The surface that the binder covers on this target, a DUF2148 domain-containing protein from Bacillota, is made of helical segments and an adjoining loop. It mixes charged, polar and hydrophobic side chains.

Target sequence: MLRYVEDMEAELALATAEKMVAAIKTAPKASGQDKVVAAIASGSDKDRIVRKMRKLGEEYEEEFITRDAGCLEKCKCVVLVGVRDVPHGLDHCGMCGFENCAELRKAGGNCALTTTDLGIAIGSAVSIAADSRVDNRVMYSVGKAVSQMDIFPSDVRVCYGIPLSISAKSIFFDRGPGAVLISGKDE

The binder is a nanobody (VHH), whose variable loops are called CDR1, CDR2 and CDR3.

Starting sequence: QVQLAETGGGLVQPGGARTLSCAASESLDSLTDMGWYRQAPGKPRELVAEIIDEELGMYGDSLKGRFTISRDNAANTVNLQMNNLAPEDTALYYCNAEVLTEDGDVDYWGQGTQVTVSS

In silico complex, binder last:
Amino acid sequence: MLRYVEDMEAELALATAEKMVAAIKTAPKASGQDKVVAAIASGSDKDRIVRKMRKLGEEYEEEFITRDAGCLEKCKCVVLVGVRDVPHGLDHCGMCGFENCAELRKAGGNCALTTTDLGIAIGSAVSIAADSRVDNRVMYSVGKAVSQMDIFPSDVRVCYGIPLSISAKSIFFDRGPGAVLISGKDE
Amino acid sequence: QVQLAETGGGLVQPGGARTLSCAASESLDSLTDMGWYRQAPGKPRELVAEIIDEELGMYGDSLKGRFTISRDNAANTVNLQMNNLAPEDTALYYCNAEVLTEDGDVDYWGQGTQVTVSS
Repeated sequence: MLRYVEDMEAELALATAEKMVAAIKTAPKASGQDKVVAAIASGSDKDRIVRKMRKLGEEYEEEFITRDAGCLEKCKCVVLVGVRDVPHGLDHCGMCGFENCAELRKAGGNCALTTTDLGIAIGSAVSIAADSRVDNRVMYSVGKAVSQMDIFPSDVRVCYGIPLSISAKSIFFDRGPGAVLISGKDE
Repeated sequence: QVQLAETGGGLVQPGGARTLSCAASESLDSLTDMGWYRQAPGKPRELVAEIIDEELGMYGDSLKGRFTISRDNAANTVNLQMNNLAPEDTALYYCNAEVLTEDGDVDYWGQGTQVTVSS
């Protein structure tokens, strides 16, 4: 049997994404309470995310979202990761900057510990992609779109996406002059 | 070509609920996407909810959880269930449908139905 790499790229990216989800699941969480959620999107489900991102880019007039949608469109699949909006409720915590979790919830804020858990889980996941030599980028823009879709429960407000690509040239950084969106002075 | 008719608007008490309905003149299966937008006085029109491929709802910022979009094939309608309404939800709500053609996407809009949440 002969199998050419061009016919295997999607399968290989998906296999890597599955290992990344395992790494998200096993990543340490505060107090051992796992409030992190994960999914993998490919095919038509990925295309729906791309469409949502393009609508957000137009609605918000934010070019980087539209550009990231173009990147996701070219990827084989995407790992989606988010965290449930359930504060840990530790006495005398204050890491989020609010006096207590009741004040945090009243203000509509996010728990610092759960968002840290999310960051640790993302770091664990991308280390797997790096070991597998699968190109990727952690994208806020994908997460923003997903947070507004019926993919995760309604109490998951902070999300990221990690698109995966297998190609000789990185699609994430293969941009012409003037195509890089620059923060700072031009904000 | 495609005609959209909204119903279900009106005056609502804070914390109340309301269902908007959009009837299409064509079968829902012939439309690419259908959804709801709203425009409050002095504000730009914004996405409220959109349903893709009969299953997946998409929502405007901070609306997921309170608002639910659904498709009723028997009635040929797309419905928006709105819960826990607040004065900031006061707006003119528009039904929208997209149809993909050879020349790109074409949008159709209804006349809009007013939802007013009293103080």

Both chains are numbered sequentially, without an antibody numbering scheme. However plausible they seem, the structures and binding effects described here are predictions, not measurements. Each mutant is made from and compared with the working design, the best sequence so far. At first this is the starting nanobody, which the calculation cannot place on the target with confidence.

## Mutant 1: L56F

L56F, in CDR2 of the binder, is predicted to be deleterious. Phenylalanine offers a broader, flatter hydrophobic surface than leucine, but neither version has a reliable binding mode, so no contact explains the result. Leu56 stays.

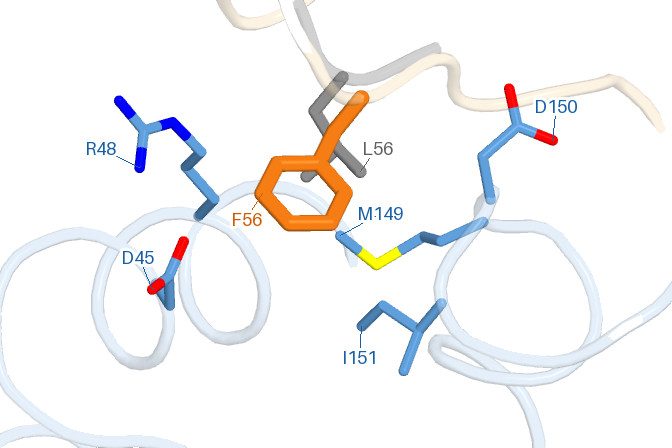
L56F, with the old side chain in gray, the new one in orange, and target residues Asp45, Arg48, Met149, Asp150 and Ile151 in blue. Each close-up shows one of several predicted models, with close polar atoms joined by dashes; some don't hold up in repeat predictions, and the text doesn't count them.

## Mutant 2: G57A

The calculation disfavors G57A, at the next CDR2 position. Alanine adds a methyl group and narrows the range of backbone conformations. The complex remains too uncertain to show whether either matters, and glycine is retained.

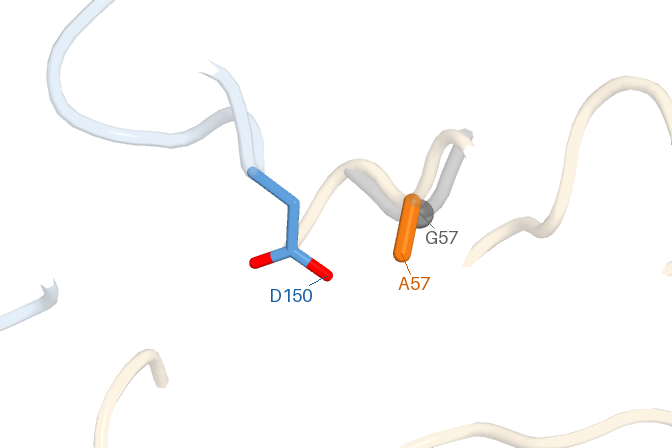
G57A, shown with target Asp150.

## Mutant 3: Y59Q

Y59Q, which exchanges an aromatic ring in CDR2 for a flexible amide, is predicted to be deleterious. There are no trustworthy contacts to compare before and after. The working design keeps Tyr59.

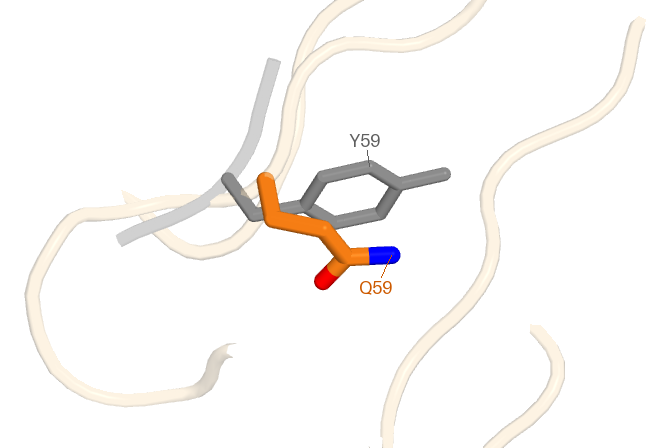
Y59Q, with the old binder laid onto the new pose and no target residue near enough to draw.

## Mutant 4: G57N

G57N is disfavored by the calculation and is set aside. Asparagine brings hydrogen-bonding groups to CDR2, but the nanobody's placement is still unresolved, and no partner can be assigned to them.

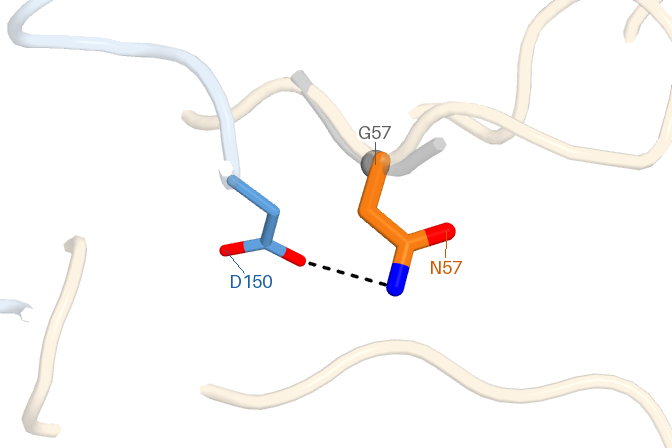
G57N, shown with target Asp150.

## Mutant 5: Y59D

Replacing the CDR2 tyrosine with a short acidic residue, Y59D, is predicted to be deleterious. Again there is no dependable complex from which to read a cause. The starting sequence remains the working design.

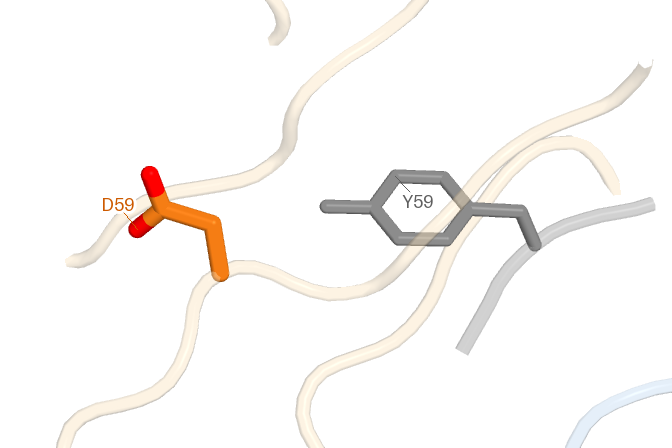
Y59D, with the old binder superposed on the new pose and no target residue within drawing range.

## Mutant 6: I52D

I52D, also in CDR2, is predicted to be beneficial. With isoleucine the binding mode is undefined; with aspartate the nanobody takes up a definite position, and its Asp52 forms a salt bridge with Arg48 on a target helix. Pairing a carboxylate with this positively charged side chain probably helps to orient the loop, which a hydrocarbon group cannot do in the same way. I52D enters the working design.

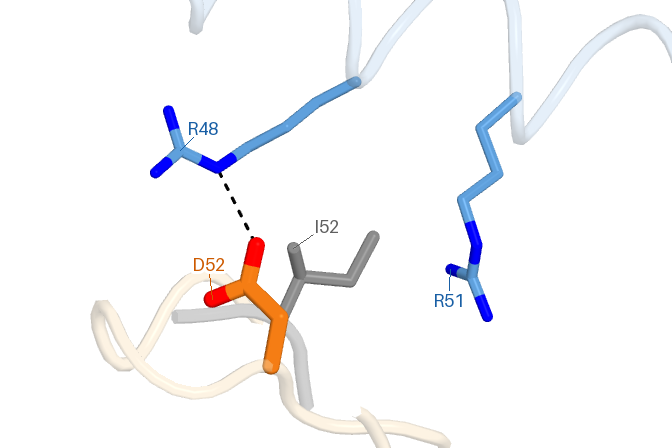
I52D, shown with target Arg48 and Arg51.

## Mutant 7: G57A

Made alongside Asp52, G57A is predicted to be strongly deleterious. In the working design, binder Gly57 shares a main-chain hydrogen bond with Asp150 in the target loop. With alanine, the whole complex becomes uncertain. The close approach of the backbones may leave no room for a methyl group, or may require a conformation that only glycine adopts easily. Gly57 stays.

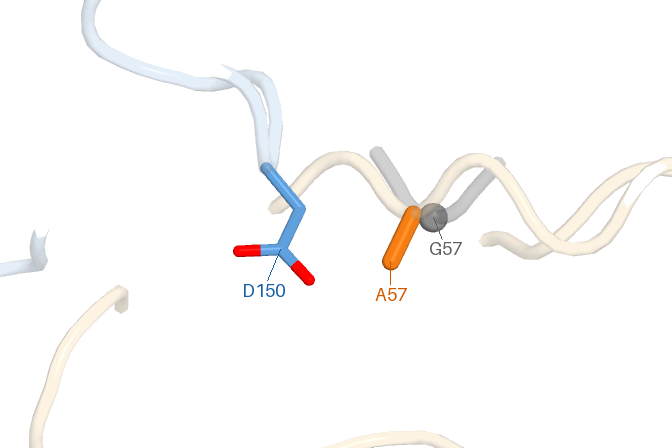
G57A, drawn with Asp150 of the target.

## Mutant 8: G57Y

The calculation strongly disfavors G57Y. The defined binding mode, with its backbone hydrogen bond to target Asp150, disappears again. Since a small side chain and a large one both do harm, the likely requirement is to have none at all. The working design is unchanged.

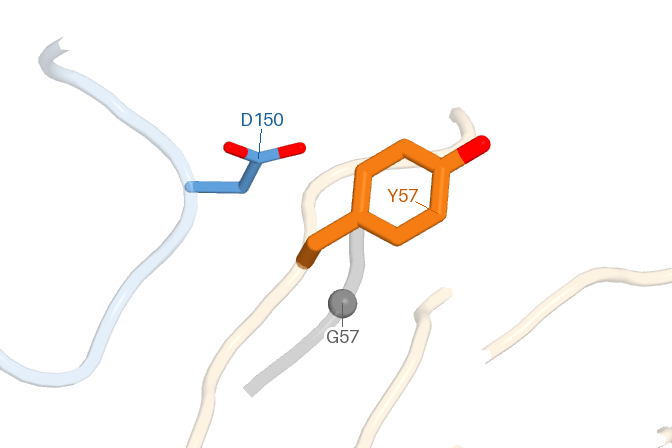
G57Y, shown with target Asp150.

## Mutant 9: L56F

L56F, now in the presence of Asp52, is favored by the calculation. Binder Leu56 rests against target Arg48 and Asp150. Phenylalanine keeps these contacts and also reaches Met149 and Ile151, so the gain plausibly comes from covering more hydrophobic surface on the target loop.

The same mutation is disfavored in the starting sequence, which suggests that the ring helps only once CDR2 is positioned. Phe56 is carried forward.

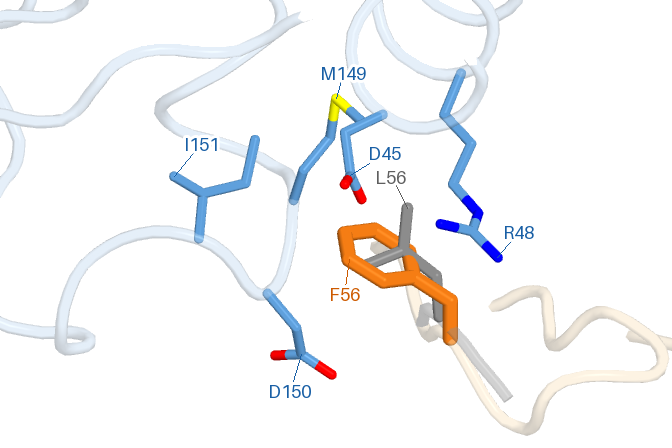
L56F, shown with target Asp45, Arg48, Met149, Asp150 and Ile151.

## Mutant 10: D33W

D33W, in CDR1, is predicted to be beneficial. Binder Asp33 forms a salt bridge with target Arg51, whereas tryptophan lies against that same residue. An indole ring suits arginine because it can cover both the aliphatic stem and the flat, charged head. Such packing may be worth more here than an ion pair, whose partners must give up favorable contacts with water. Trp33 joins the working design.

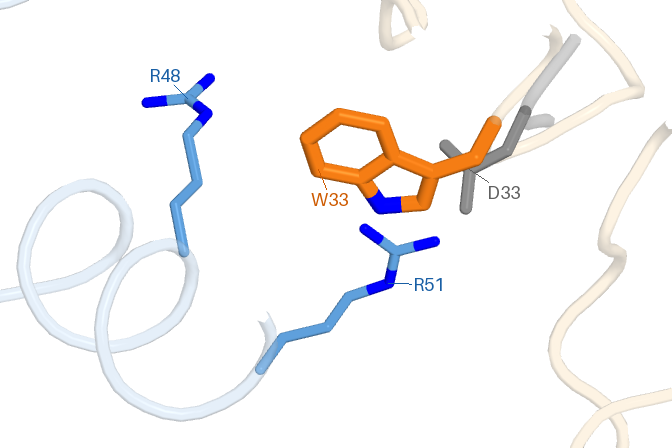
D33W, shown with target Arg48 and Arg51.

## Mutant 11: M58S, Y59F and L100Q

The combination of M58S and Y59F in CDR2 with L100Q in CDR3 is favored by the calculation. Binder Met58 packs against target Arg48, Lys52 and Met149; the smaller serine instead makes a hydrogen bond to Lys52. Phe59 preserves the hydrogen bonds that the tyrosine's backbone makes to target Lys52 and to the main chain of Gln148, and adds packing against Asp150. Binder position 100 has no lasting contact in either form.

Elsewhere, the backbone of binder Gly57 gains a further hydrogen bond to target Asp150, while binder Asp61 loses its hydrogen bond to target Tyr60. A better fit of CDR2 is a reasonable interpretation, but no single mutation can be credited. All three are kept.

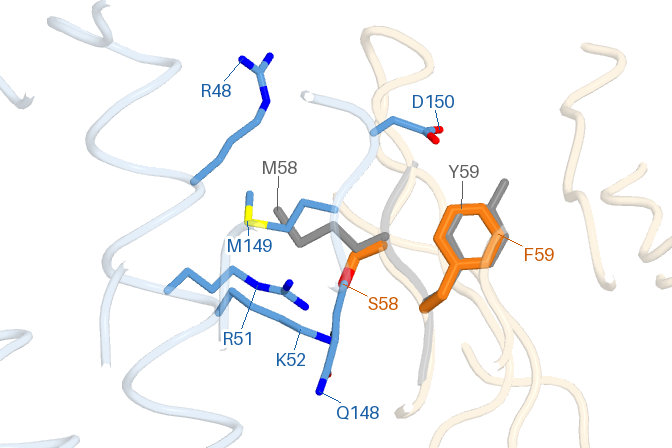
M58S and Y59F, shown with target Arg48, Arg51, Lys52, Gln148, Met149 and Asp150.

## Mutant 12: T101V

T101V, in CDR3, is predicted to be neutral. Valine replaces a hydroxyl with a methyl group while keeping the branched shape. Neither residue engages the target persistently, which fits the lack of effect. Thr101 is retained.

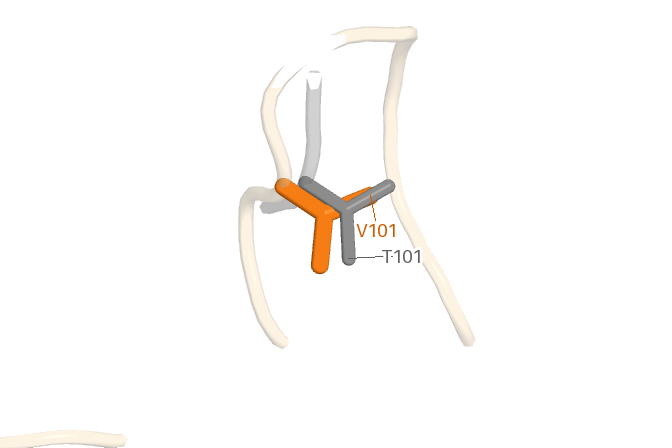
T101V, with no target residue close enough to draw.

## Mutant 13: T32N, E54D and F59Y

Together, T32N in CDR1 and E54D and F59Y in CDR2 are neither favored nor disfavored. Binder position 32 has no stable partner before or after. At position 54, the shorter aspartate maintains the glutamate's salt bridge with target Arg48.

Binder Tyr59 keeps the backbone hydrogen bonds but gives up the packing against target Asp150, and Gly57 loses its added hydrogen bond to that residue. These contacts appear dispensable, although opposing effects could cancel. None of the mutations is adopted.

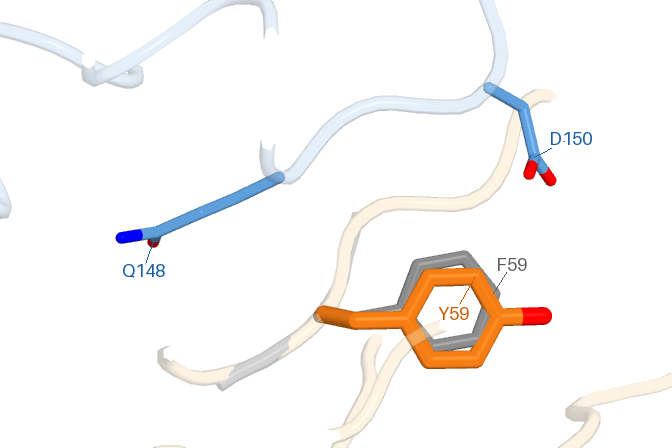
F59Y, shown with target Gln148 and Asp150.

## Mutant 14: E54Q

Removing a CDR2 charge through E54Q is predicted to be neutral. Binder Glu54 forms a salt bridge with target Arg48, which glutamine only grazes. The bridge seems to contribute little, perhaps because binder Asp52 already pairs with the same arginine. Glu54 stays.

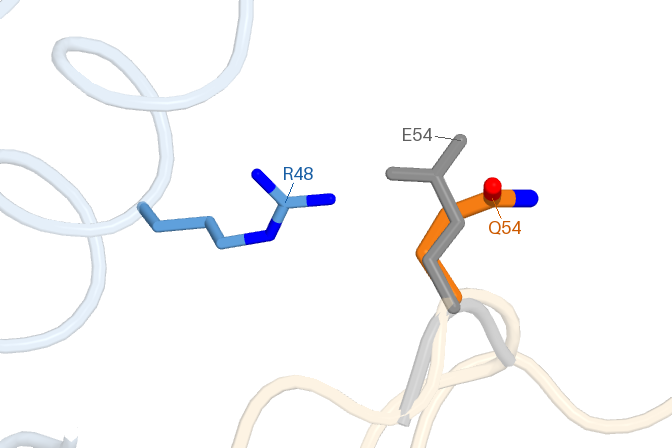
E54Q, shown with target Arg48.

## Mutant 15: T32N, F59Y and T101V

T32N, F59Y and T101V, one in each CDR, are predicted to be neutral as a set. Binder positions 32 and 101 still lack lasting contacts. Tyr59 again preserves the backbone hydrogen bonds to target Lys52 and Gln148 without packing against Asp150. Either aromatic residue appears acceptable, and the working design stands.

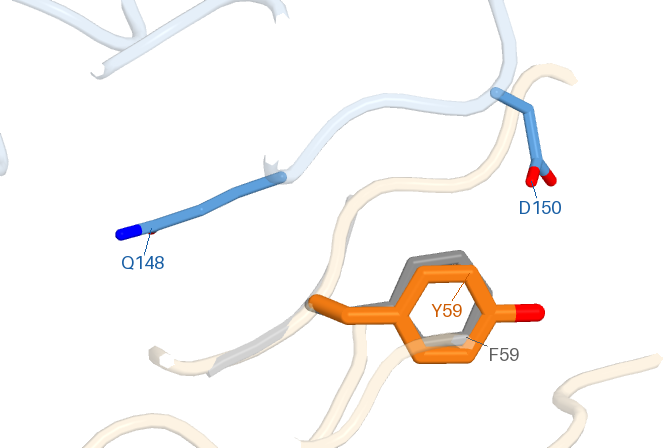
F59Y, drawn with Gln148 and Asp150 of the target.

## Mutant 16: F59D

F59D is strongly disfavored by the calculation. The nanobody adopts a different pose, and its residue 59 loses both the hydrogen bonds to target Lys52 and Gln148 and the packing against Asp150.

Although those hydrogen bonds belong to the binder's main chain, an aromatic side chain may hold it in place to make them. A carboxylate could also be repelled by target Asp150. The first explanation also fits the earlier results for glutamine and aspartate, though those lack reliable structures. Phe59 is retained.

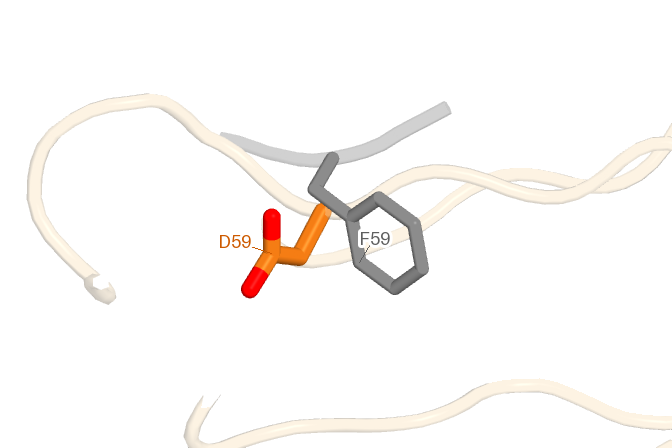
F59D, with the old binder overlaid on the new pose and no target residue near enough to show.

## Mutant 17: W33D

The CDR1 reversion W33D is predicted to be deleterious. In place of the tryptophan's packing against target Arg51, aspartate forms salt bridges with Arg51 and Lys55. Binder Glu50 switches from target Arg51 to Lys55, and binder Phe56 loses contact with target Met149 and Ile151.

The new ion pairs apparently do not repay the lost packing, and Trp33 may also help to seat CDR2 against the target loop. The tryptophan stays.

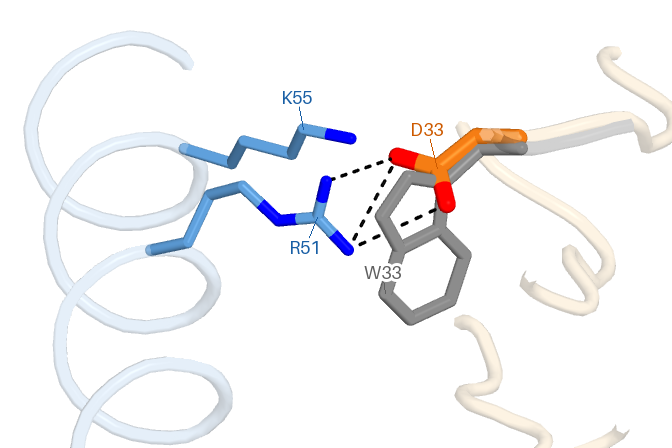
W33D, shown with target Arg51 and Lys55.

## The resulting design

The best design overall is mutant 11, which carries D33W, I52D, L56F, M58S, Y59F and L100Q. The calculation favors it strongly over the starting nanobody and models its interface with confidence.

Final sequence: QVQLAETGGGLVQPGGARTLSCAASESLDSLTWMGWYRQAPGKPRELVAEIDDEEFGSFGDSLKGRFTISRDNAANTVNLQMNNLAPEDTALYYCNAEVQTEDGDVDYWGQGTQVTVSS

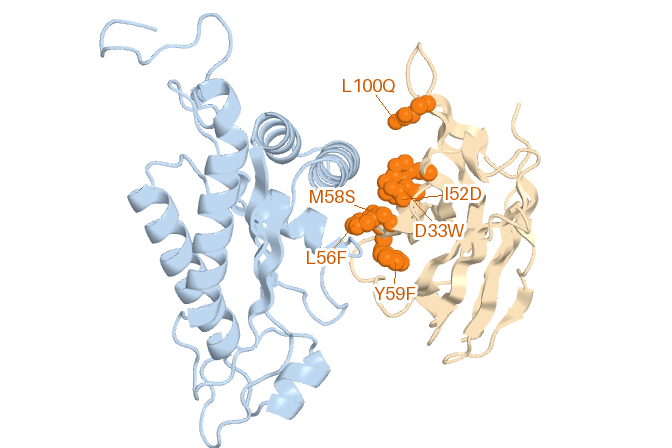
The whole final complex, with the target in pale blue, the binder in pale orange, and side chains that differ from the start as orange spheres.

## What the target asks of a binder

The predictions favor an interface carried mainly by CDR2, joining the target's basic helical surface to its neighboring loop. On the binder, they call for aspartate at position 52 to pair with target Arg48, tryptophan at 33 to cover Arg51 and, once Asp52 is present, phenylalanine at 56 to reach Met149 and Ile151. Glycine at 57 and an aromatic residue at 59, either phenylalanine or tyrosine, support main-chain hydrogen bonds to target Asp150 and Gln148, respectively. Serine at 58 bonds to target Lys52, but is favored only as part of a combination.

Around this core, the model pairs binder Glu50 with target Arg51, binder Glu98 with Arg51 and Lys55, and framework Asp61 with Lys144. Framework Lys64 bonds to the target backbone at Ser147, Met149 and Phe152. These binder positions are untested by mutation, while the changes tried at 32, 54 and 101 appear to matter little.

The predictions argue against adding a side chain at binder position 57, replacing the ring at 59 with aspartate or glutamine, and trading the ring at 33 for an acid. Even on this positively charged surface, they favor negative charge only in particular places, with aromatic packing and a close backbone fit beside it.